The target is RNA pyrophosphohydrolase from the Terrabacteria group, possibly a single domain of the protein. The binding site lies mainly on a loop and the helical segment that follows it near the C-terminus.

Target sequence: MAEYIMELRKVVGSRPIIAAGSVVIICDEEGRVLLQRRSENGYWGLPGGAMELEESFEDTARREVFEETGLTAGKLTLLGLHSGENTFYEYPNGHQVYNATAVFVTSDFTGNIQADGSEGLELNFFDLCDLPKNISPPDMPILAQFIQDVEGNS

Starting minibinder, 69 residues: SMFPPDMTKAELKEVIRILGRLYQKIPNAEKLEAYIKKATPEEIMEMFNLTEEQYELYMEFLAYYEAHQ

This is the structural model for those sequences.
Amino acid sequence: MAEYIMELRKVVGSRPIIAAGSVVIICDEEGRVLLQRRSENGYWGLPGGAMELEESFEDTARREVFEETGLTAGKLTLLGLHSGENTFYEYPNGHQVYNATAVFVTSDFTGNIQADGSEGLELNFFDLCDLPKNISPPDMPILAQFIQDVEGNS
Amino acid sequence: SMFPPDMTKAELKEVIRILGRLYQKIPNAEKLEAYIKKATPEEIMEMFNLTEEQYELYMEFLAYYEAHQ
Repeated sequence: MAEYIMELRKVVGSRPIIAAGSVVIICDEEGRVLLQRRSENGYWGLPGGAMELEESFEDTARREVFEETGLTAGKLTLLGLHSGENTFYEYPNGHQVYNATAVFVTSDFTGNIQADGSEGLELNFFDLCDLPKNISPPDMPILAQFIQDVEGNS
Repeated sequence: SMFPPDMTKAELKEVIRILGRLYQKIPNAEKLEAYIKKATPEEIMEMFNLTEEQYELYMEFLAYYEAHQ
């Protein structure tokens, strides 16, 4: 839960804010990427979330990866930034946000993913040529950029 | 899998890149579907900056995807 944003909402209400955050493409030795399924709507997406006070984008990335996947990320490489009018989202409670997101890639991680069916979240590594249905729409441009950078650099 | 089993790996990666362009412009699945159903091929290619070859590949993907919902 984003503590900073919750406190900010007590002051600004539901009006639009800019929320800084990070997402992480966790890539294994086989070239697969880690996705998590949201139990609410069945969409698969990248681990990540909103920045808290005093965090760098990297701090946000490491914290969210650990909280959501149980993995400890080592070296992070910045892939890019995603921002602009198409990052708009309105929550069911009327709160409005434009996301400003740093996208990281890492193959340097330790630990075991926490497969936890009791909380309704599912975690799996997927080959990019065998992705599940219902990928979260905001994450498709990020995955596309990842494929382009991998192929453009080889 | 969301992809036709007989597409090459290169074609599948190109589909992902095309989908990235689509969702960059319309980051909502229902709104994107509605736009694609109403627009002409020329409007789709212009809106999403697709070549004719990219458009044809996307439509092949879409036909498979819709048939296997």

The target loop runs from L128 to I135, and the helical segment presents the nonpolar P137, M140, P141, A144 and I147, followed by the acidic E151. The starting binder lays helix 1 across this surface and reaches target N86, while its N-terminal loop and helix 4 meet the target loop. All structures and outcomes here are computed, so the verdicts reflect predictions about the interface and not measured affinities. Each design is made from, and compared with, the best sequence up to that point, called the parent sequence.

## Design 1: I16E

I16E is expected to weaken binding. In binder helix 1, I16 rests against target L128, L131, A144 and I147. With glutamate, the binder adopts a different pose in which E16 lies against target P141. The likely cause is the cost of burying a carboxylate in a hydrophobic patch. The starting sequence remains the parent.

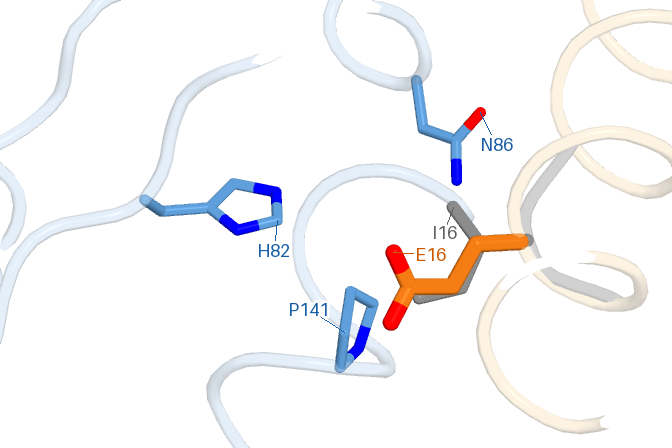
I16E near target H82, N86 and P141, with the old binder superposed on the new pose, the old side chain in gray, the new one in orange and target residues in blue. Each close-up shows one of several predicted models, with close polar atoms joined by dashes; a bond that most other predictions lack is treated as absent in the text.

## Design 2: I16V

The I16V variant has a predicted affinity close to that of the parent sequence. Valine retains contact with target A144 and I147 but no longer reaches L128 or L131, and binder F3 picks up contact with target D130. A smaller side chain appears acceptable here when it stays branched and nonpolar. The substitution is not kept.

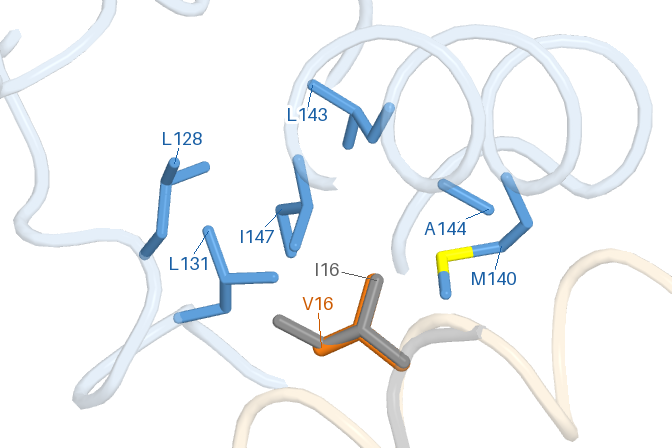
I16V among target L128, L131, M140, L143, A144 and I147.

## Design 3: L19Y

For L19Y, the computed verdict is strongly destabilizing for binding. L19, on binder helix 1, lies against target M140, whereas the tyrosine variant cannot be placed reliably on the target. With no new contacts to inspect, crowding by the larger, more rigid side chain is only a plausible explanation. L19 is retained.

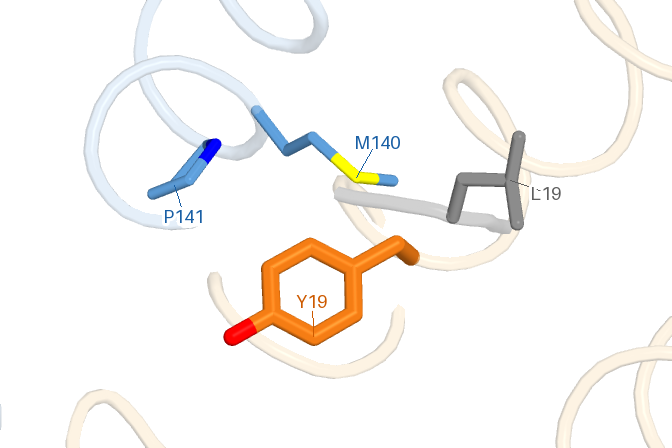
L19Y beside target M140 and P141.

## Design 4: Y23V

With Y23V, modelled binding comes out far weaker than for the parent sequence. Y23 in binder helix 1 covers target P137, M140 and P141, and its replacement leaves no dependable model of the complex. Valine may be too short to span this nonpolar surface, and its β-branching is also less suited to a helix. Y23 stays.

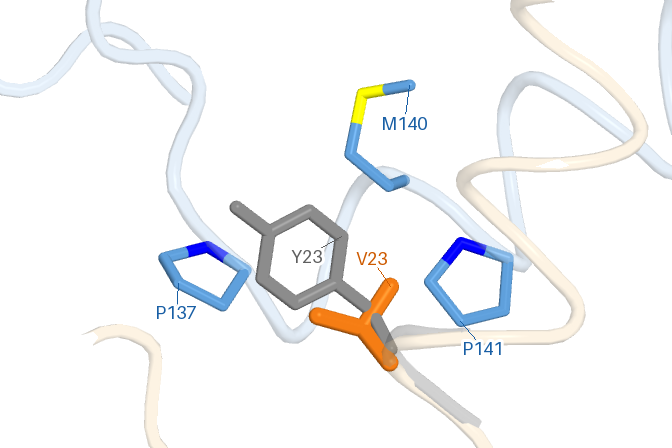
Y23V, superposed on the parent pose, with target P137, M140 and P141.

## Design 5: M47K/H68N

The predicted effect of M47K/H68N on binding is favorable. Position 47, in binder helix 3, has no persistent contact with the target as either methionine or lysine. Position 68, in helix 4, forms a backbone hydrogen bond to target K133 both before and after. The contacts do not explain the gain, and neither substitution can be credited alone. This design becomes the parent sequence.

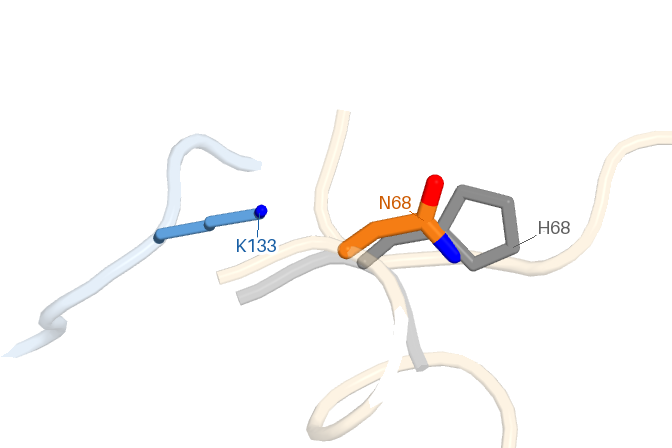
H68N next to target K133.

## Design 6: Y23L/N68D

Y23L/N68D is expected to leave binding essentially unchanged. Leucine preserves the contacts of binder Y23 with target P137, M140 and P141, and D68 adds a salt bridge to target K133 alongside the backbone hydrogen bond. Taken with the valine result, this suggests that position 23 needs nonpolar reach more than an aromatic ring, although the salt bridge could be masking a loss. Neither substitution is carried forward.

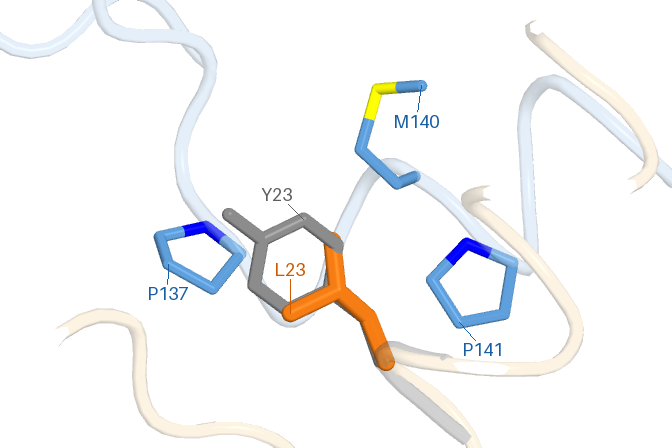
Y23L against target P137, M140 and P141.

## Design 7: I16N

The I16N variant shows a large drop in predicted affinity relative to the parent sequence. Isoleucine sits among target L128, L131, A144 and I147, but no credible binding mode emerges with asparagine. Since the smaller valine is tolerated, polarity is the probable cause: these target side chains offer an amide no hydrogen-bonding partners. I16 is retained.

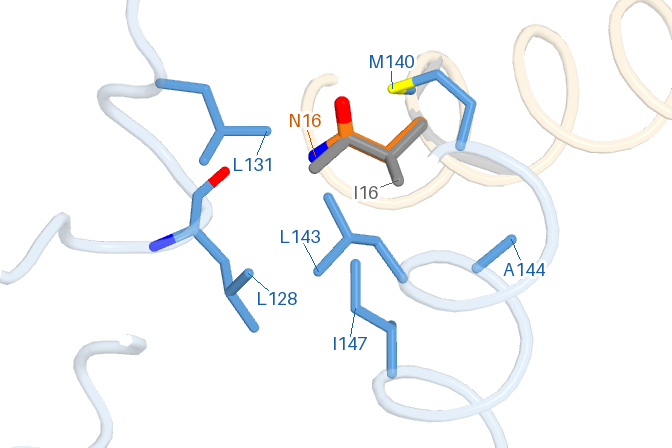
I16N, superposed on the parent pose, with target L128, L131, M140, L143, A144 and I147.

## Design 8: Q24Y

The computed verdict on Q24Y is stabilizing for binding. Position 24, late in binder helix 1, keeps its backbone hydrogen bond to target N86, and the tyrosine adds packing against target P141. Aromatic rings often pair well with proline, which may account for the gain. Q24Y joins the parent sequence.

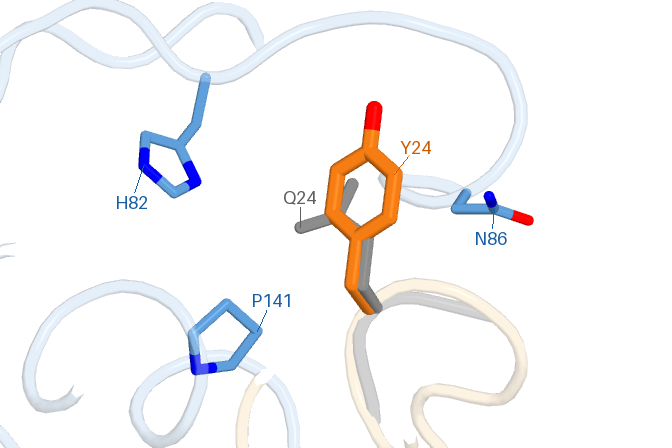
Q24Y with target H82, N86 and P141.

## Design 9: L12R

With L12R, predicted binding is stronger than for the parent sequence. Leucine in binder helix 1 simply rests on target C129. Arginine keeps that contact, donates a hydrogen bond to the C129 backbone and forms a salt bridge with target D130. These polar interactions with the loop apparently outweigh the contacts lost between binder M2 and target P132 and between binder F3 and target L131. L12R is carried forward.

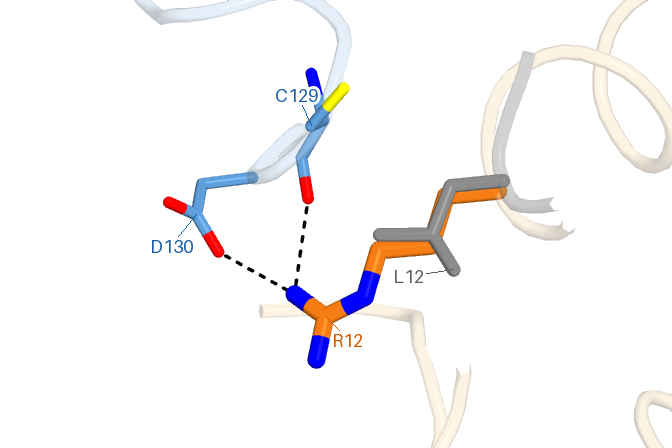
L12R beside target C129 and D130.

## Design 10: F3D

The modelled effect of F3D on binding is detrimental. F3, in the binder's N-terminal loop, lies over target C129 and D130, while aspartate only grazes C129. Loss of the ring's packing surface is the likely cause, perhaps compounded by placing a negative charge near target D130. The parent sequence keeps F3.

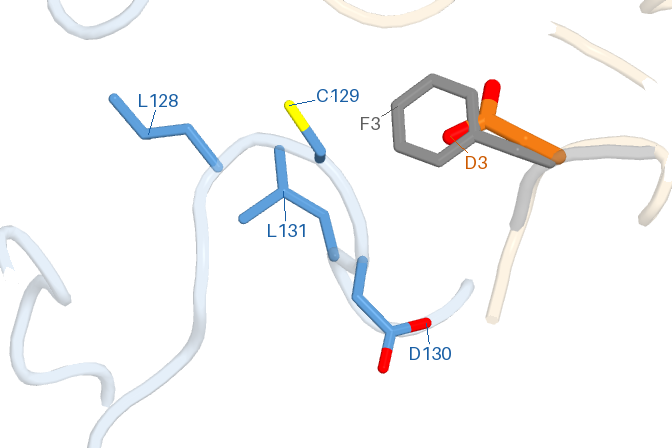
F3D with target L128, C129, D130 and L131.

## Design 11: F3S/K13M

F3S/K13M is expected to weaken binding greatly. Serine gives up the contacts of binder F3 with target C129 and D130. In helix 1, M13 retains the contacts of lysine with target C129 and I147 and adds L128, but binder I16 loses touch with target L128 and A144. Removing the ring plausibly contributes, as in F3D, though the two substitutions cannot be separated here. Both are discarded.

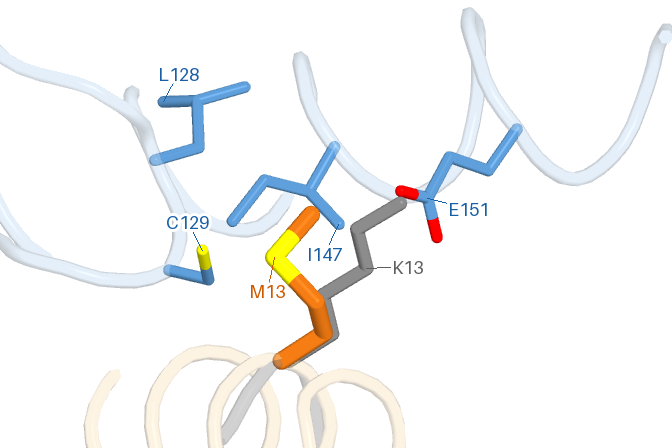
K13M with target L128, C129, I147 and E151.

## Design 12: Y24H

The Y24H variant roughly matches the parent sequence in predicted affinity. Histidine maintains both the backbone hydrogen bond to target N86 and the packing against target P141. A flat ring against the proline therefore seems to matter more than any feature unique to tyrosine. Y24 remains in place.

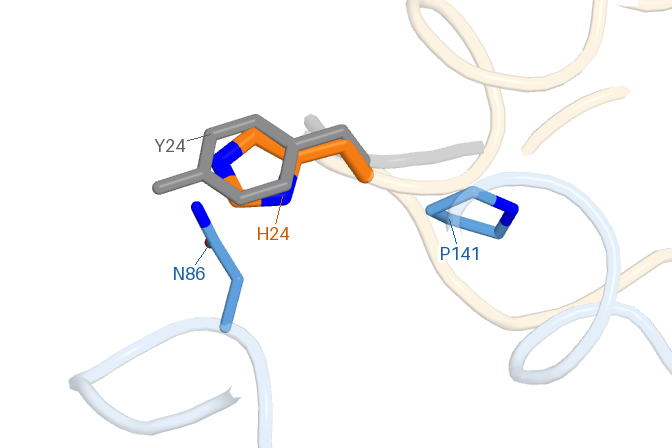
Y24H near target N86 and P141.

## Design 13: G20I

G20I is classed by the prediction as strongly destabilizing for binding. G20, in binder helix 1, only brushes target M140, P141 and A144, and the isoleucine variant has no well-defined bound arrangement. Light contact need not mean spare room. The absence of a side chain probably lets the helix approach the target closely, and G20 is retained.

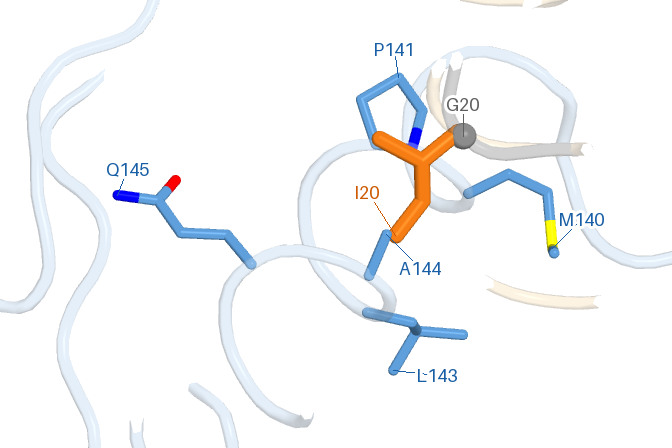
G20I, superposed on the parent pose, with target M140, P141, L143, A144 and Q145.

## Design 14: I16Y

With I16Y, computed binding comes out weaker than for the parent sequence. In the current parent, binder I16 contacts target L128, L131, M140, L143, A144 and I147. Tyrosine loses L143 and A144, gains C129 and forms a hydrogen bond to the L131 backbone, while binder R17 gains packing against target I147 and Q148.

However, binder M2 loses both its backbone hydrogen bond and its packing with target L131, and binder F3 leaves target C129. The bulky ring appears to make its new contacts at the expense of the binder's N-terminal loop. I16 stays.

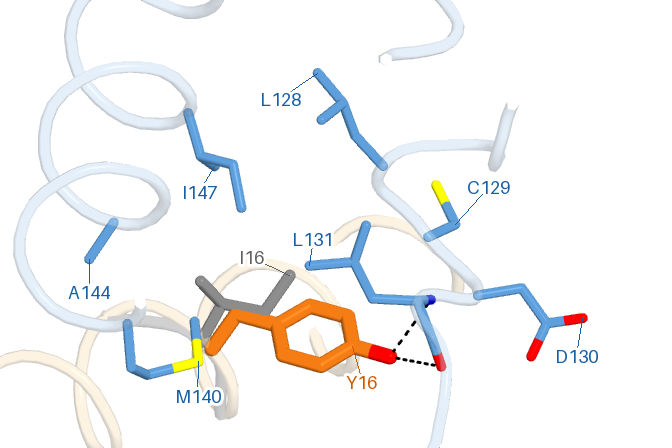
I16Y among target L128, C129, D130, L131, M140, A144 and I147.

## Design 15: K13G

The predicted effect of K13G on binding is unfavorable. Binder K13 lies along target C129 and I147, presumably using its aliphatic stem. Glycine makes no lasting contact, and binder I16 also loses target L128. Reduced packing and the low helix propensity of glycine may both contribute. K13 is kept.

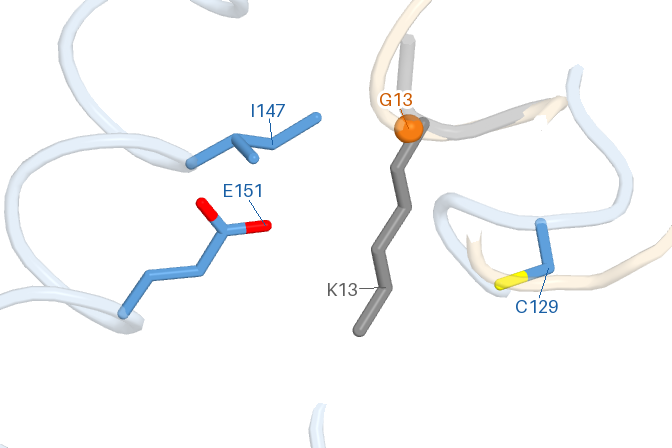
K13G with target C129, I147 and E151.

## Design 16: F3Y

F3Y is expected to leave binding about as it is. Tyrosine retains the contacts of binder F3 with target C129 and D130, extends to L128 and L131, and forms a hydrogen bond to the L128 backbone. The additions bring no clear predicted benefit, possibly because desolvating the hydroxyl offsets them. The shared aromatic ring appears sufficient, and the parent sequence is unchanged.

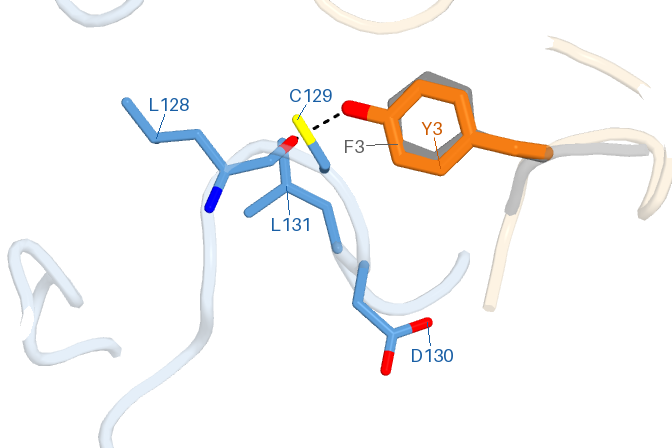
F3Y beside target L128, C129, D130 and L131.

## Design 17: G20W/Y65W

The G20W/Y65W variant has a far lower predicted affinity than the parent sequence. In the parent, binder G20 skims target M140, P141 and A144, while Y65 in helix 4 rests on target K133 and forms hydrogen bonds with N134, including its backbone. The variant yields no trustworthy pose. Obstruction at position 20 would agree with G20I, but the contribution of Y65W is unresolved. Neither substitution is adopted.

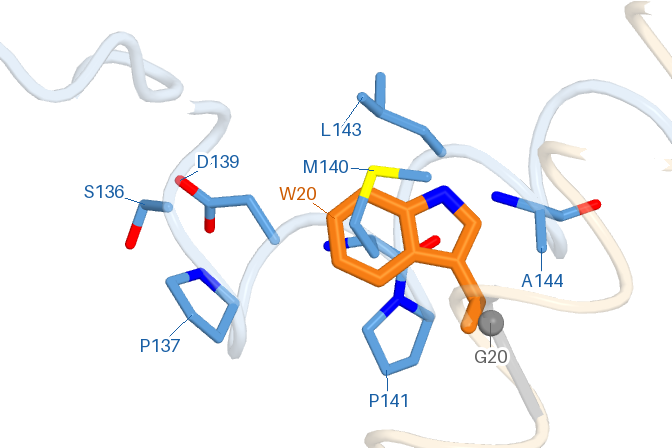
G20W, superposed on the parent pose, with target residues including P137, M140, P141 and A144.

## Design 18: R12K/N68H

For R12K/N68H, the computed verdict is neutral for binding. K12 keeps the packing against target C129 and the hydrogen bond to its backbone but lacks the salt bridge to target D130, where binder S1 gains packing and F3 loses it. H68 preserves the backbone hydrogen bond to target K133. The salt bridge may thus be dispensable, although compensation by N68H cannot be excluded. The parent sequence stands.

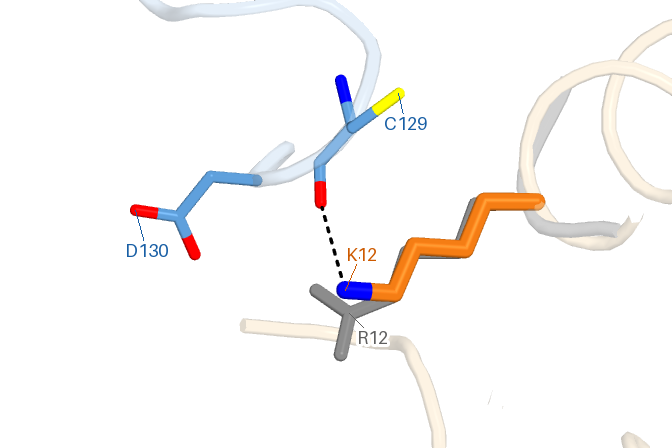
R12K next to target C129 and D130.

## Final design and preferences of the target

The best sequence overall is design 9, which carries L12R/Q24Y/M47K/H68N. It is predicted to bind far better than the starting binder, and its interface is modelled with confidence.

Final sequence: SMFPPDMTKAERKEVIRILGRLYYKIPNAEKLEAYIKKATPEEIMEKFNLTEEQYELYMEFLAYYEANQ

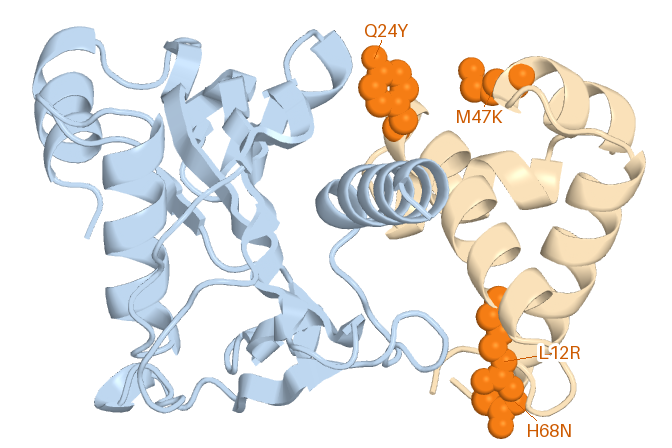
The whole final complex, with the target in pale blue, the binder in pale orange and the side chains that differ from the start as orange spheres.

The predictions favor a binder whose helix 1 fits closely against the target's nonpolar surface. Binder position 16 calls for a branched aliphatic residue, isoleucine or valine, facing target A144 and I147. Leucine at 19 and glycine at 20 suit the area around target M140. Position 23 favors a side chain long enough to cover target P137, M140 and P141, such as tyrosine or probably leucine, and position 24 favors a tyrosine or histidine ring against P141.

Along the target loop, the models prefer an aromatic residue at binder position 3 and a long hydrogen-bond donor at 12, arginine or probably lysine, that reaches the backbone of target C129. Binder K13 supplies further packing against target C129 and I147. The final interface also pairs binder M2, R17, Y65 and N68 with target L131, E151, N134 and K133, respectively, although no design tests these positions in isolation.

The predictions disfavor polar, charged or bulky aromatic residues at binder position 16, tyrosine at 19, large side chains at 20, valine at 23, glycine at 13 and small polar residues at 3.